Researcher: The target is the periplasmic divalent cation tolerance protein from Burkholderiaceae.

Target sequence: MVVVLMLTTVPDAATAAALADGALGARLAACVSELGAIKSRYHWQGKVETADEIQLLFKTSAVRALELERFIVAHHPYDTPEILSWQATASDAYGQWVAGETQRLFHV

Starting nanobody, numbered sequentially along the chain: QVQLQESGGGLVQAGGSLRVSCAASGRIDDINLIAWFRQAPGKEREFLAAMFWDGITSYGDSVRGRFTISRDYAKNSVDLQLDGLRPEDTAVYYCAAGLKTDGRSSAQSSKYWGQGTQVTVSS

Co-folded model of the target and the binder:
Amino acid sequence: MVVVLMLTTVPDAATAAALADGALGARLAACVSELGAIKSRYHWQGKVETADEIQLLFKTSAVRALELERFIVAHHPYDTPEILSWQATASDAYGQWVAGETQRLFHV
Amino acid sequence: QVQLQESGGGLVQAGGSLRVSCAASGRIDDINLIAWFRQAPGKEREFLAAMFWDGITSYGDSVRGRFTISRDYAKNSVDLQLDGLRPEDTAVYYCAAGLKTDGRSSAQSSKYWGQGTQVTVSS
């Protein structure tokens, strides 16, 4: 079965917690892994900058992936956030669990 | 550009309740998230709760079920209702605002803190 992995990077723990809880509460993700603190080096305005950030990995179904991306964009503090997604082959049991936990809510 | 002021702290008996408020002023349209933290003497700052601009909320594990974050539109405040208070909840309570930025860099990310409000829970 296919699952979608979605990676984003945020500046602090409050943003990480709120994105994860928001995505789980809306059933846009079955699981969010907080991969932890990272140091990022990147080009910005002609210089290489360094920042302390937190990485999040979202695990969702293919049918919810676009809505998850829109959710992350809407709640991300950056106007050009890192959001990377790819498909992965999952075991049938894991893929069915992901599909089951990401069904749309009737009342939200 | 954003100023935050906490209020509502004080002394309360164990099992009691308090409401702390975070009033925001200045250029508040840029606020992405308001969050509450606390810090007890000799400890690191602990995340308690957060609210996005559209009202989506998150809670820290230690306070889930006891604290409730809400918005007061009349006061432009984000409040934290503290219920079932225990002596170990004694701390300075801080609010913070995270702003949206016009870039990718966390160096562009602006965060503002209030001065804090003391909550003391007696046994």
């Amino acid at each position: 079965m296919v699952v979608v992995l979605m990676l984003t990077t945020v500046p602090d723990a409050a943003t990480a917690a709120a994105l994860a809880d928001g995505a789980l509460g809306a059933r846009l993700a079955a699981c969010v892994s907080e991969l932890g603190a990272i140091k990022s080096r990147y080009h910005w305005q002609g210089k290489v900058e360094t920042a302390d950030e937190i990485q999040l990995l979202f695990k969702t179904s293919a049918v919810r992936a676009l809505e998850l991306e829109r959710f992350i964009v809407a709640h991300h503090p950056y106007d050009t956030p890192e959001i990377l997604s790819w498909q992965a082959t999952a075991s049938d049991a894991y893929g069915q669990w992901v599909a089951g936990e990401t069904q749309r809510l009737f009342h939200v | 550009q954003v100023q935050l002021q906490e209020s509502g702290g004080g002394l309360v008996q164990a099992g009691g309740s308090l409401r702390v408020s975070c009033a925001a002023s200045g250029r508040i349209d840029d606020i992405n998230l308001i969050a509450w933290f606390r810090q007890a003497p000799g400890k690191e700052r602990e995340f308690l709760a957060a609210m996005f601009w559209d009202g989506i909320t998150s809670y820290g594990d230690s306070v889930r079920g006891r604290f409730t974050i809400s918005r007061d539109y009349a006061k432009n405040s984000v409040d934290l209702q503290l219920d079932g208070l225990r002596p170990e909840d004694t701390a300075v309570y801080y609010c913070a605002a995270g702003l949206k930025t016009d870039g990718r860099s966390s160096a562009q990310s602006s965060k503002y803190w209030g001065q804090g409000t003391q909550v003391t829970v007696s046994s």

Modeller: All structures and outcomes here are computed predictions, untested by experiment.

Researcher: Would the binder mutations F52L, L99I and S106W disrupt binding?

Modeller: No, predicted binding looks undisturbed, and the starting design remains the incumbent. In CDR2, Leu52 keeps the target's Ala18 and His75 but lets go of Leu19. In CDR3, Ile99 hardly reaches the target, and Trp106 trades serine's contact with target Pro11 for Tyr42, Glu53 and Tyr78. Binder Gly103 loses its backbone hydrogen bond to target Asp79, so gains and losses may cancel.

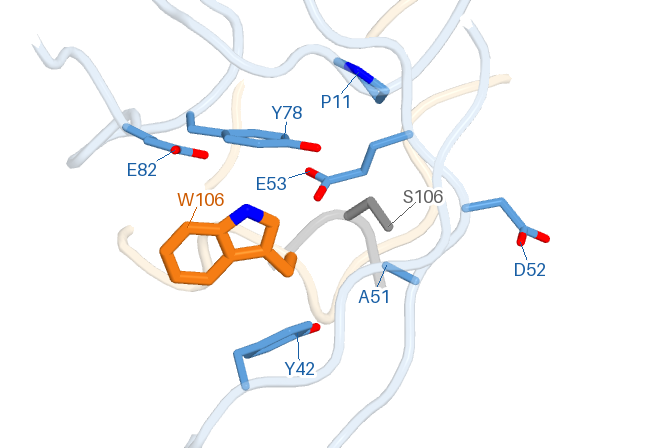
S106W near target Pro11, Tyr42, Glu53 and Tyr78, with the old side chain gray, the new one orange and target residues blue. The close-ups each come from a single predicted structure, whose polar contacts are dashed; the text counts only contacts that most of the models share.

Researcher: What do N32Q, L99Y, T101H and S109D do to the interaction?

Modeller: They are predicted to loosen it. Gln32 in CDR1 bonds to more of the target backbone around His75, His101 keeps threonine's backbone bonds, and Tyr99 stays peripheral. But Asp109 gives up target Pro11, and binder Trp53 loses its hydrogen bond to the backbone of target Ala74, which may outweigh the additions.

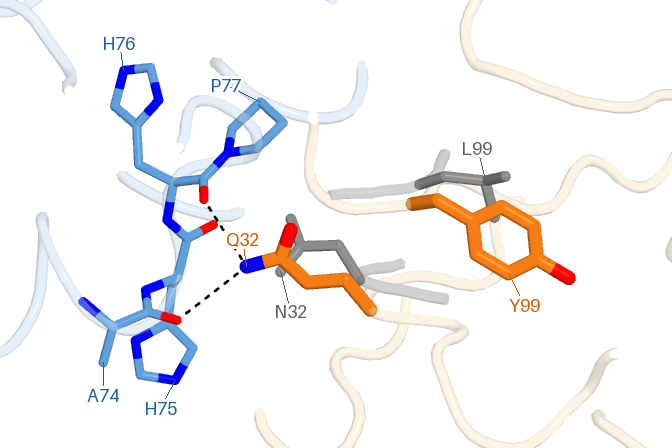
N32Q and L99Y beside target Ala74, His75, His76 and Pro77.

Researcher: Would you expect L33W, W53I, D102R and S109L to destabilise the complex?

Modeller: Yes, probably severely, as no reliable binding mode emerges. Binder Leu33 rests on target Ala14, where tryptophan may be too bulky, and isoleucine cannot reproduce Trp53's side-chain chemistry beside target Ala74. Neither can be blamed individually.

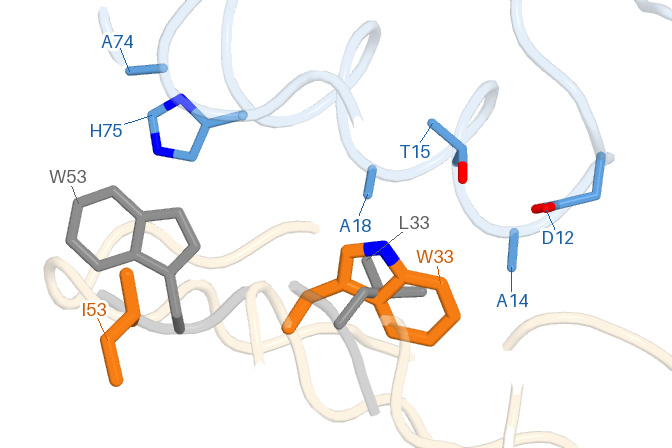
L33W and W53I near target Ala14 and Ala74.

Researcher: Will the target be bound less tightly after F52Y, S58D and G103Q?

Modeller: Yes, much less tightly by prediction, with no dependable placement of the binder. Ser58 in CDR2 hydrogen-bonds to target Asp21, so aspartate there would bring like charges together. Tyr52 also adds a hydroxyl to a largely nonpolar contact. Either could contribute.

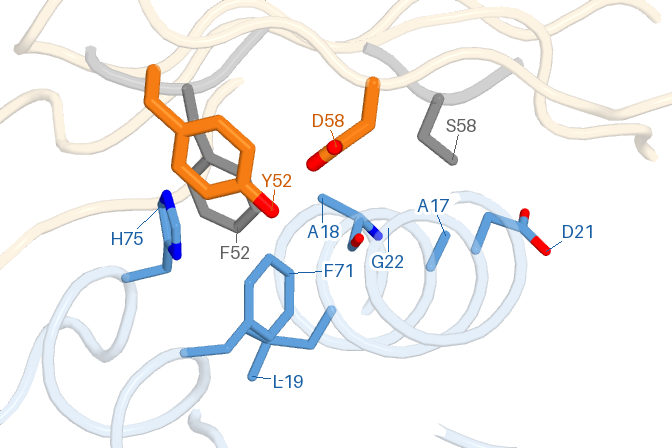
F52Y and S58D near target Ala18, Asp21 and His75.

Researcher: Does binding survive F52Q, S105D, A107V and Q108E intact?

Modeller: No, it is predicted to weaken sharply, leaving the structure uncertain. Glutamine replaces the ring that covers target Ala18, Leu19 and His75. Binder Ser105 and Gln108, which lie against target Tyr42 and Trp44, become acids, plausibly unwelcome on an already acidic face.

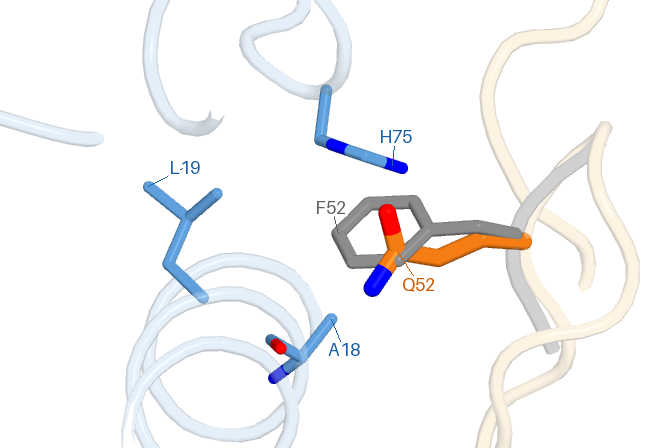
F52Q beside target Ala18, Leu19 and His75.

Researcher: Do N32L, W53Y, S58A and K100H make this a better binder?

Modeller: No, a far worse one in the model. Tyr53 preserves the hydrogen bond to target Ala74, but Leu32, Ala58 and His100 give up their predecessors' bonds to the target's His75, Ala17 and Asp21, and Ala74 respectively. Binder Thr101 also loses its backbone bond to target Asp79. Leu32's new packing seems too little compensation.

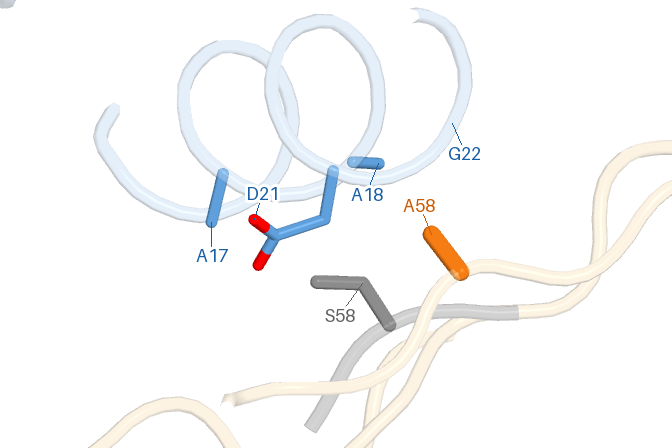
S58A beside target Ala17, Ala18 and Asp21.

Researcher: Would F52L alone disrupt binding?

Modeller: No, it enhances predicted binding, and this candidate becomes the incumbent. Leucine keeps the target's Ala18 and His75 while releasing Leu19. Binder Leu33, Trp53 and Ser58 now pack on target Thr15, His75 and Ala17 respectively, suggesting that the smaller side chain lets its neighbours settle against the helices. L99I and S106W together apparently masked this benefit earlier.

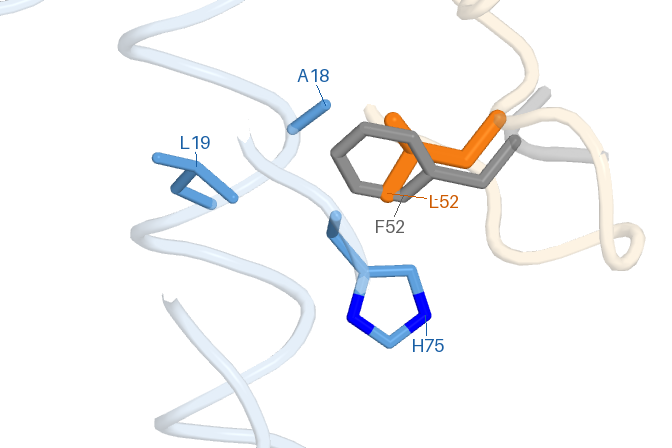
F52L beside target Ala18, Leu19 and His75.

Researcher: What do N32H, D102K, R104P and K111R do to the interaction?

Modeller: The prediction is a looser one. Lys102 removes a like-charge approach to target Asp79, Arg111 forms a salt bridge with target Asp12, and His32 shifts its hydrogen bond from target His75 to Thr15. However, Pro104 sacrifices the incumbent's salt bridge to target Glu53, and binder Trp53 and Gly103 lose their bonds to the target backbone. Those losses may dominate.

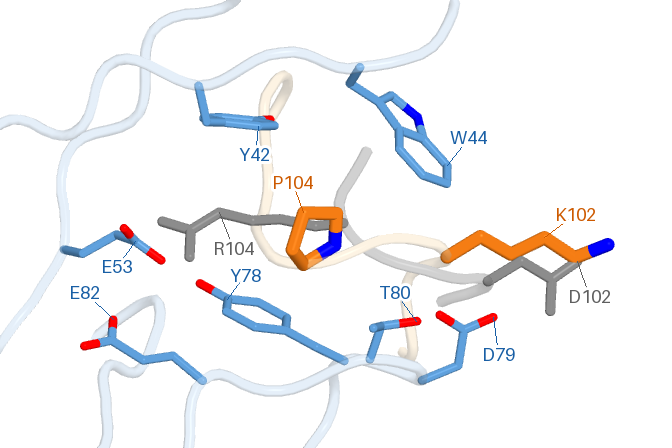
R104P and D102K near target Tyr42, Trp44, Glu53 and Asp79.

Researcher: Would you expect S58N, K100R, T101R and S105M to destabilise the complex?

Modeller: Yes, the modelled complex is greatly destabilised and has no trustworthy geometry. All these side chains grow, including at binder Ser58, close against the target helix, and Thr101, whose backbone pairs with target Pro77 and Asp79. Crowding is possible but unproven.

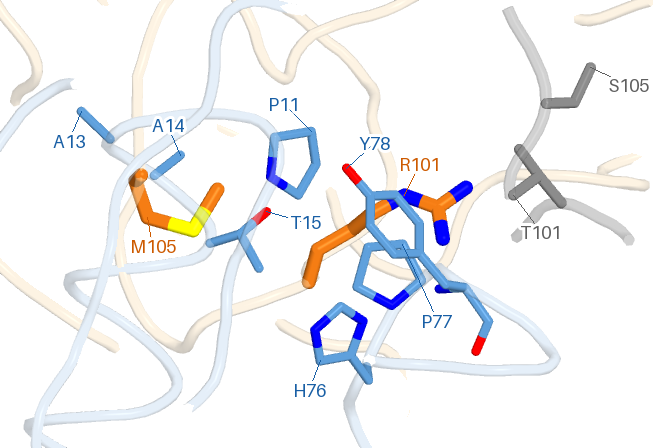
T101R and S105M laid onto the earlier design's pose, near target Pro11, Thr15, Pro77 and Tyr78.

Researcher: Will the target be bound less tightly after L33A, L52Q, S58I and G103A?

Modeller: Yes, far less tightly is the expectation, and the binder finds no convincing position. Ala33 shortens the side chain covering target Ala14 and Thr15, Gln52 makes a nonpolar contact polar, and Ile58 puts a branched group beside target Ala17. Together they probably spoil the fit to this helix.

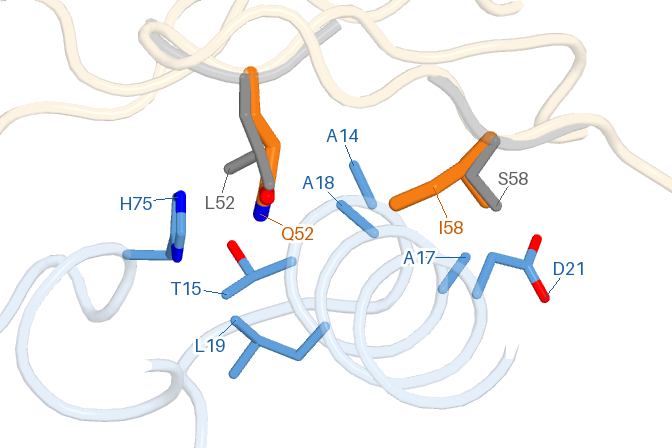
S58I and L52Q laid onto the earlier design's pose, near target Ala17, Ala18, Asp21 and His75.

Researcher: Does binding survive L33Y, G103H, S106A and K111E intact?

Modeller: No, computed binding weakens greatly. Tyr33 hydrogen-bonds to target Asp12 but leaves Thr15, and His103 swaps glycine's backbone bond with target Asp79 for bonds to Trp44 and Glu49. Ala106 makes no lasting contact. Glu111 puts a negative charge beside target Asp12, a plausible penalty.

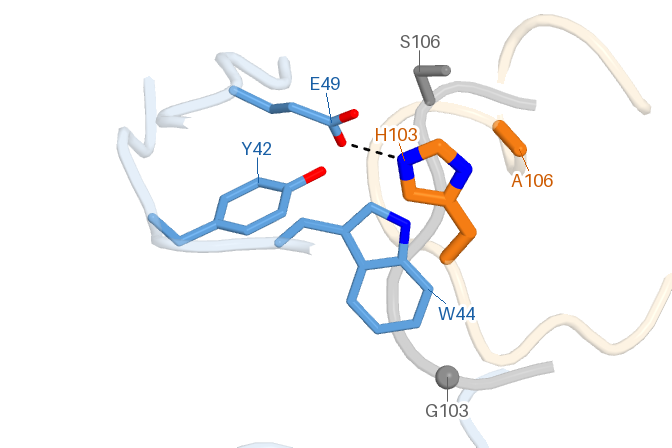
G103H and S106A near target Tyr42, Trp44 and Glu49, with the old binder laid onto the new pose.

Researcher: Do S58Y, L99W, G103E and S105K make this a better binder?

Modeller: No, a much worse one is predicted, without a credible complex. Tyr58 needs room where serine sits close to target Ala17 and Asp21, while Glu103 brings an acid toward target Asp79. Trp99 and Lys105 add further bulk, so the cause stays unresolved.

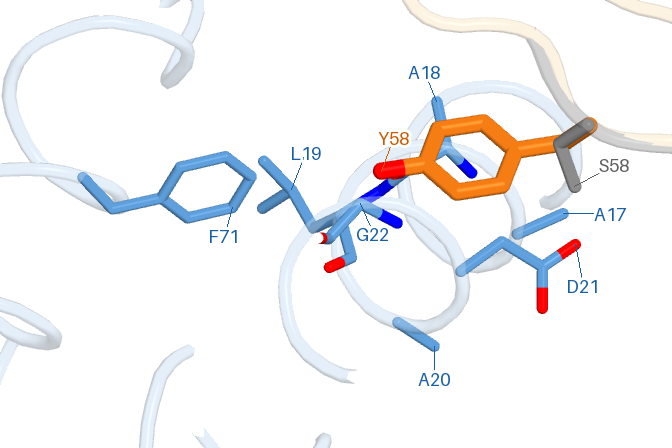
S58Y laid onto the earlier design's pose, near target Ala17, Ala18 and Asp21.

Researcher: Would D102P, G103F, R104K and K111R disrupt binding?

Modeller: No, they enhance predicted binding, giving a new incumbent. Pro102 removes the acid beside target Asp79 and makes backbone hydrogen bonds with Asp79 and Thr80. Phe103 gives up glycine's backbone bond but packs on the target's Tyr42, Trp44 and Thr80. Lys104 retains the salt bridge to target Glu53 and adds Glu82, while Arg111 pairs with target Asp12. CDR3 now seems to complement both the rings and the acids of this face, though the credit is shared.

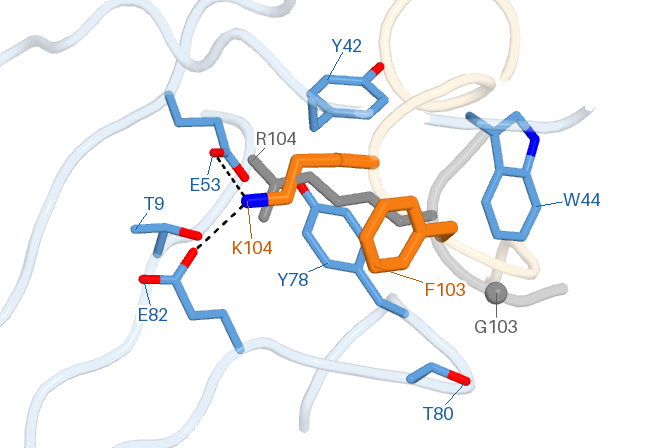
R104K and G103F among target Tyr42, Trp44, Glu53, Tyr78, Thr80 and Glu82.

Researcher: What do N32G, T57S, K104R and S105L do to the interaction?

Modeller: They loosen it drastically in the prediction, leaving no reliable arrangement. Glycine removes the side chain with which binder Asn32 meets target His75 and Pro77, and leucine removes the Ser105 hydroxyl beside target Trp44. Arg104 keeps the charge but may fit the remodelled loop less well.

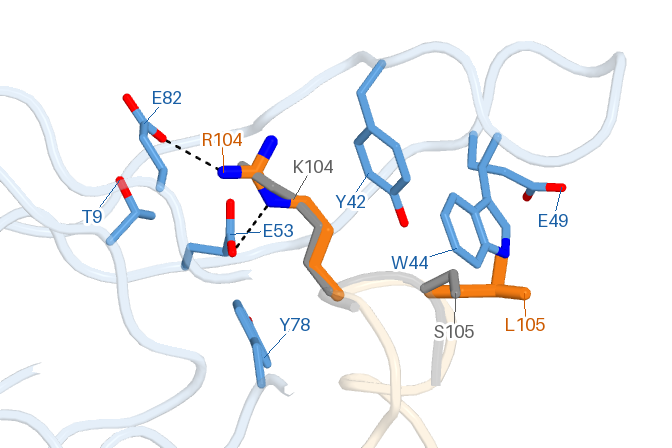
K104R and S105L near target Tyr42, Trp44, Glu53 and Glu82.

Researcher: Would you expect N32T, D54N, Y59M and T101A to destabilise the complex?

Modeller: Yes, the model suggests a large destabilisation. Ala101 keeps the backbone bonds to target Pro77 and Asp79, Asn54 still bonds to target His75, and Met59 remains marginal. But Thr32 loses asparagine's bond to the His75 backbone, and binder Trp53 and Ser58 lose theirs to target Ala74 and Ala17. The grip on the helices seems to suffer.

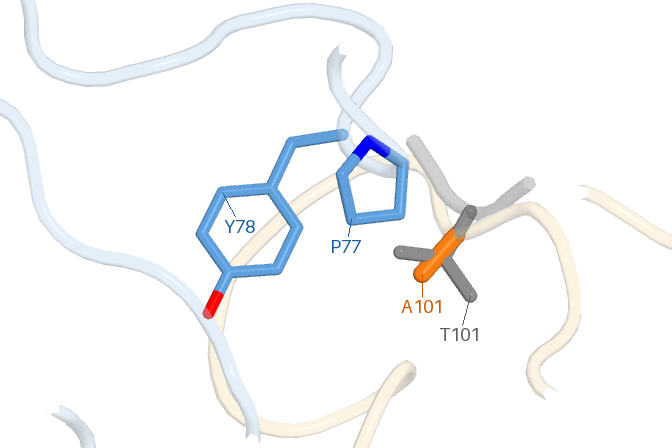
T101A beside target Pro77 and Tyr78.

Researcher: Will the target be bound less tightly after G98L?

Modeller: No, about equally tightly by prediction, so the incumbent stays. Leucine reaches target Pro77 from a CDR3 position where glycine makes no stable contact. Binder Ser105 loses a backbone hydrogen bond to target Tyr42, perhaps offsetting that gain.

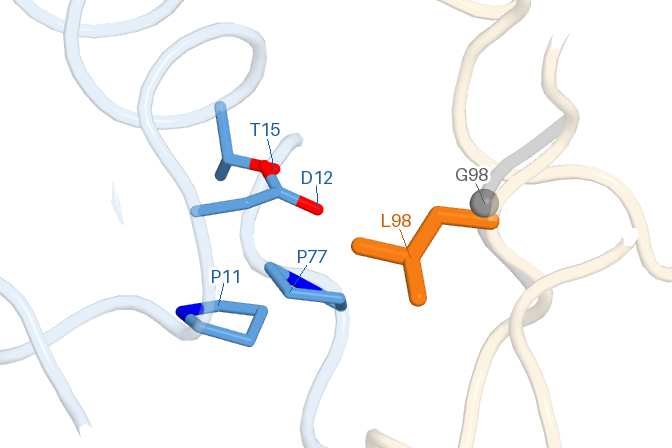
G98L near target Pro11, Thr15 and Pro77.

Researcher: Does binding survive A50T, D54S, P102L and R111S intact?

Modeller: No, it is predicted to weaken greatly. Thr50 gains packing on target Ala14, and Ser54 and Leu102 preserve their predecessors' hydrogen bonds. But Ser111 abandons the salt bridge to target Asp12, while binder Asn32 and Trp53 lose their bonds to the target backbone, which together could explain the decline.

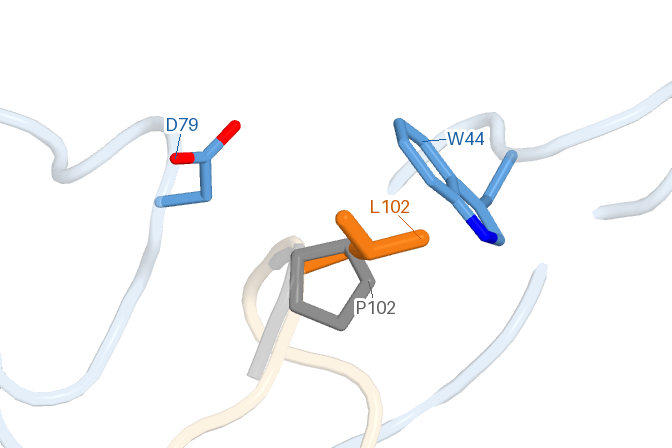
P102L near target Trp44 and Asp79.

Researcher: Do L52F, S58Q and K104R make this a better binder?

Modeller: No, the prediction is a far worse one, with no dependable structure. Phe52 reverses a helpful mutation, and Gln58 lengthens a side chain close against target Ala17, Ala18 and Asp21. Arg104 again replaces the lysine bridging target Glu53 and Glu82, but earlier incumbents accommodate arginine, so its role is uncertain.

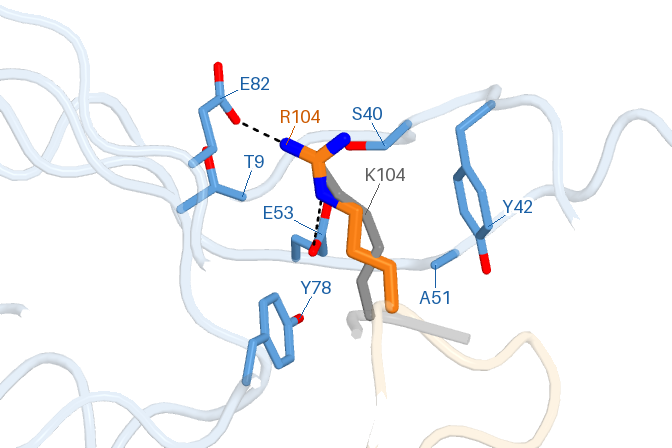
K104R among target Tyr42, Glu53, Tyr78 and Glu82.

Researcher: Would S58G, G98L and T101A disrupt binding?

Modeller: No, predicted binding improves, and this candidate becomes the incumbent. Gly58 surrenders serine's hydrogen bonds, yet binder Phe47 and Ala50 gain packing on target Ala13 and Ala14, and the backbone of binder Tyr59 bonds to target Asp21. Removing the side chain may let the helix approach more closely. Leu98 packs on target Pro77, and Ala101 keeps its backbone bonds. G98L alone was neutral in the predictions, but the contributions here cannot be separated.

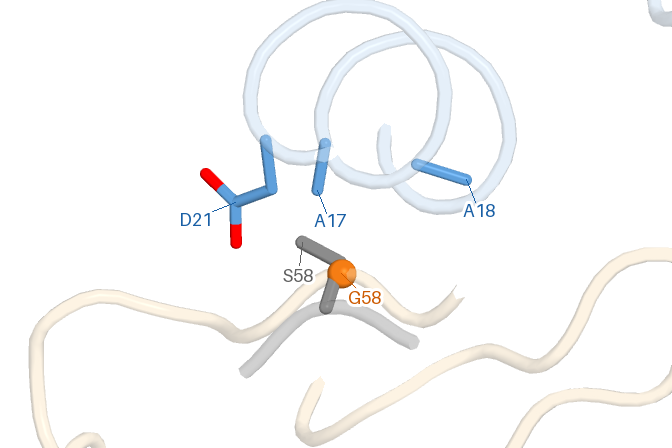
S58G beside target Ala17, Ala18 and Asp21.

Researcher: Which design is best overall?

Modeller: That last one, which is predicted to bind far better than the start, through a confidently modelled interface. It carries F52L, S58G, G98L, T101A, D102P, G103F, R104K and K111R.

Final sequence: QVQLQESGGGLVQAGGSLRVSCAASGRIDDINLIAWFRQAPGKEREFLAAMLWDGITGYGDSVRGRFTISRDYAKNSVDLQLDGLRPEDTAVYYCAALLKAPFKSSAQSSRYWGQGTQVTVSS

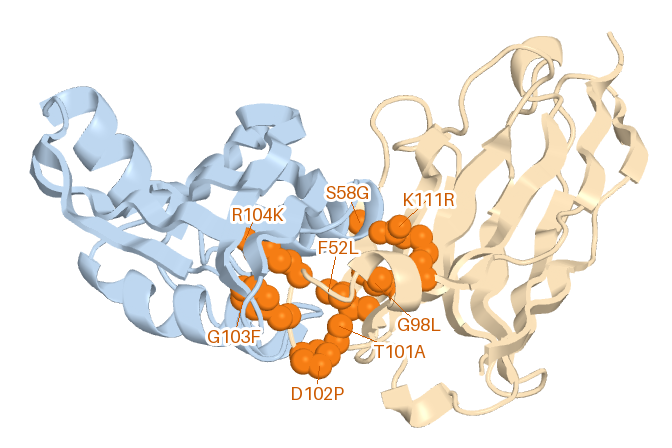
The whole final complex, with the target pale blue, the binder pale orange and side chains that differ from the start as orange spheres.

Researcher: What does this target want from a binder?

Modeller: The predictions favor close, mostly nonpolar packing on the target helix from Ala13 to Asp21, supplied by binder Leu33, Phe47, Ala50 and Leu52, with glycine at 58. Around target Ala74 and His75, they favor hydrogen bonds from binder Asn32, Trp53 and Asp54. Every candidate seen to lose Trp53's bond to Ala74 while keeping that tryptophan fares worse.

In CDR3, binder positions 101 and 102 pair with the target loop from Pro77 to Thr80 through their backbones, so side-chain identity seems secondary there. The favored combination has an aromatic ring at 103 and a small hydrogen-bonding Ser105 against target Tyr42 and Trp44. Positive side chains meet the target's acids: Lys104 at Glu53 and Glu82, Arg111 at Asp12, and framework Arg64 at Asp21.

The predictions discourage bulk at binder position 58, glutamine at 52, replacing Asn32, and acids facing the target's aspartates. Those warnings come from combined mutations, so they are tendencies. Added contacts seem to help only when the existing anchors hold.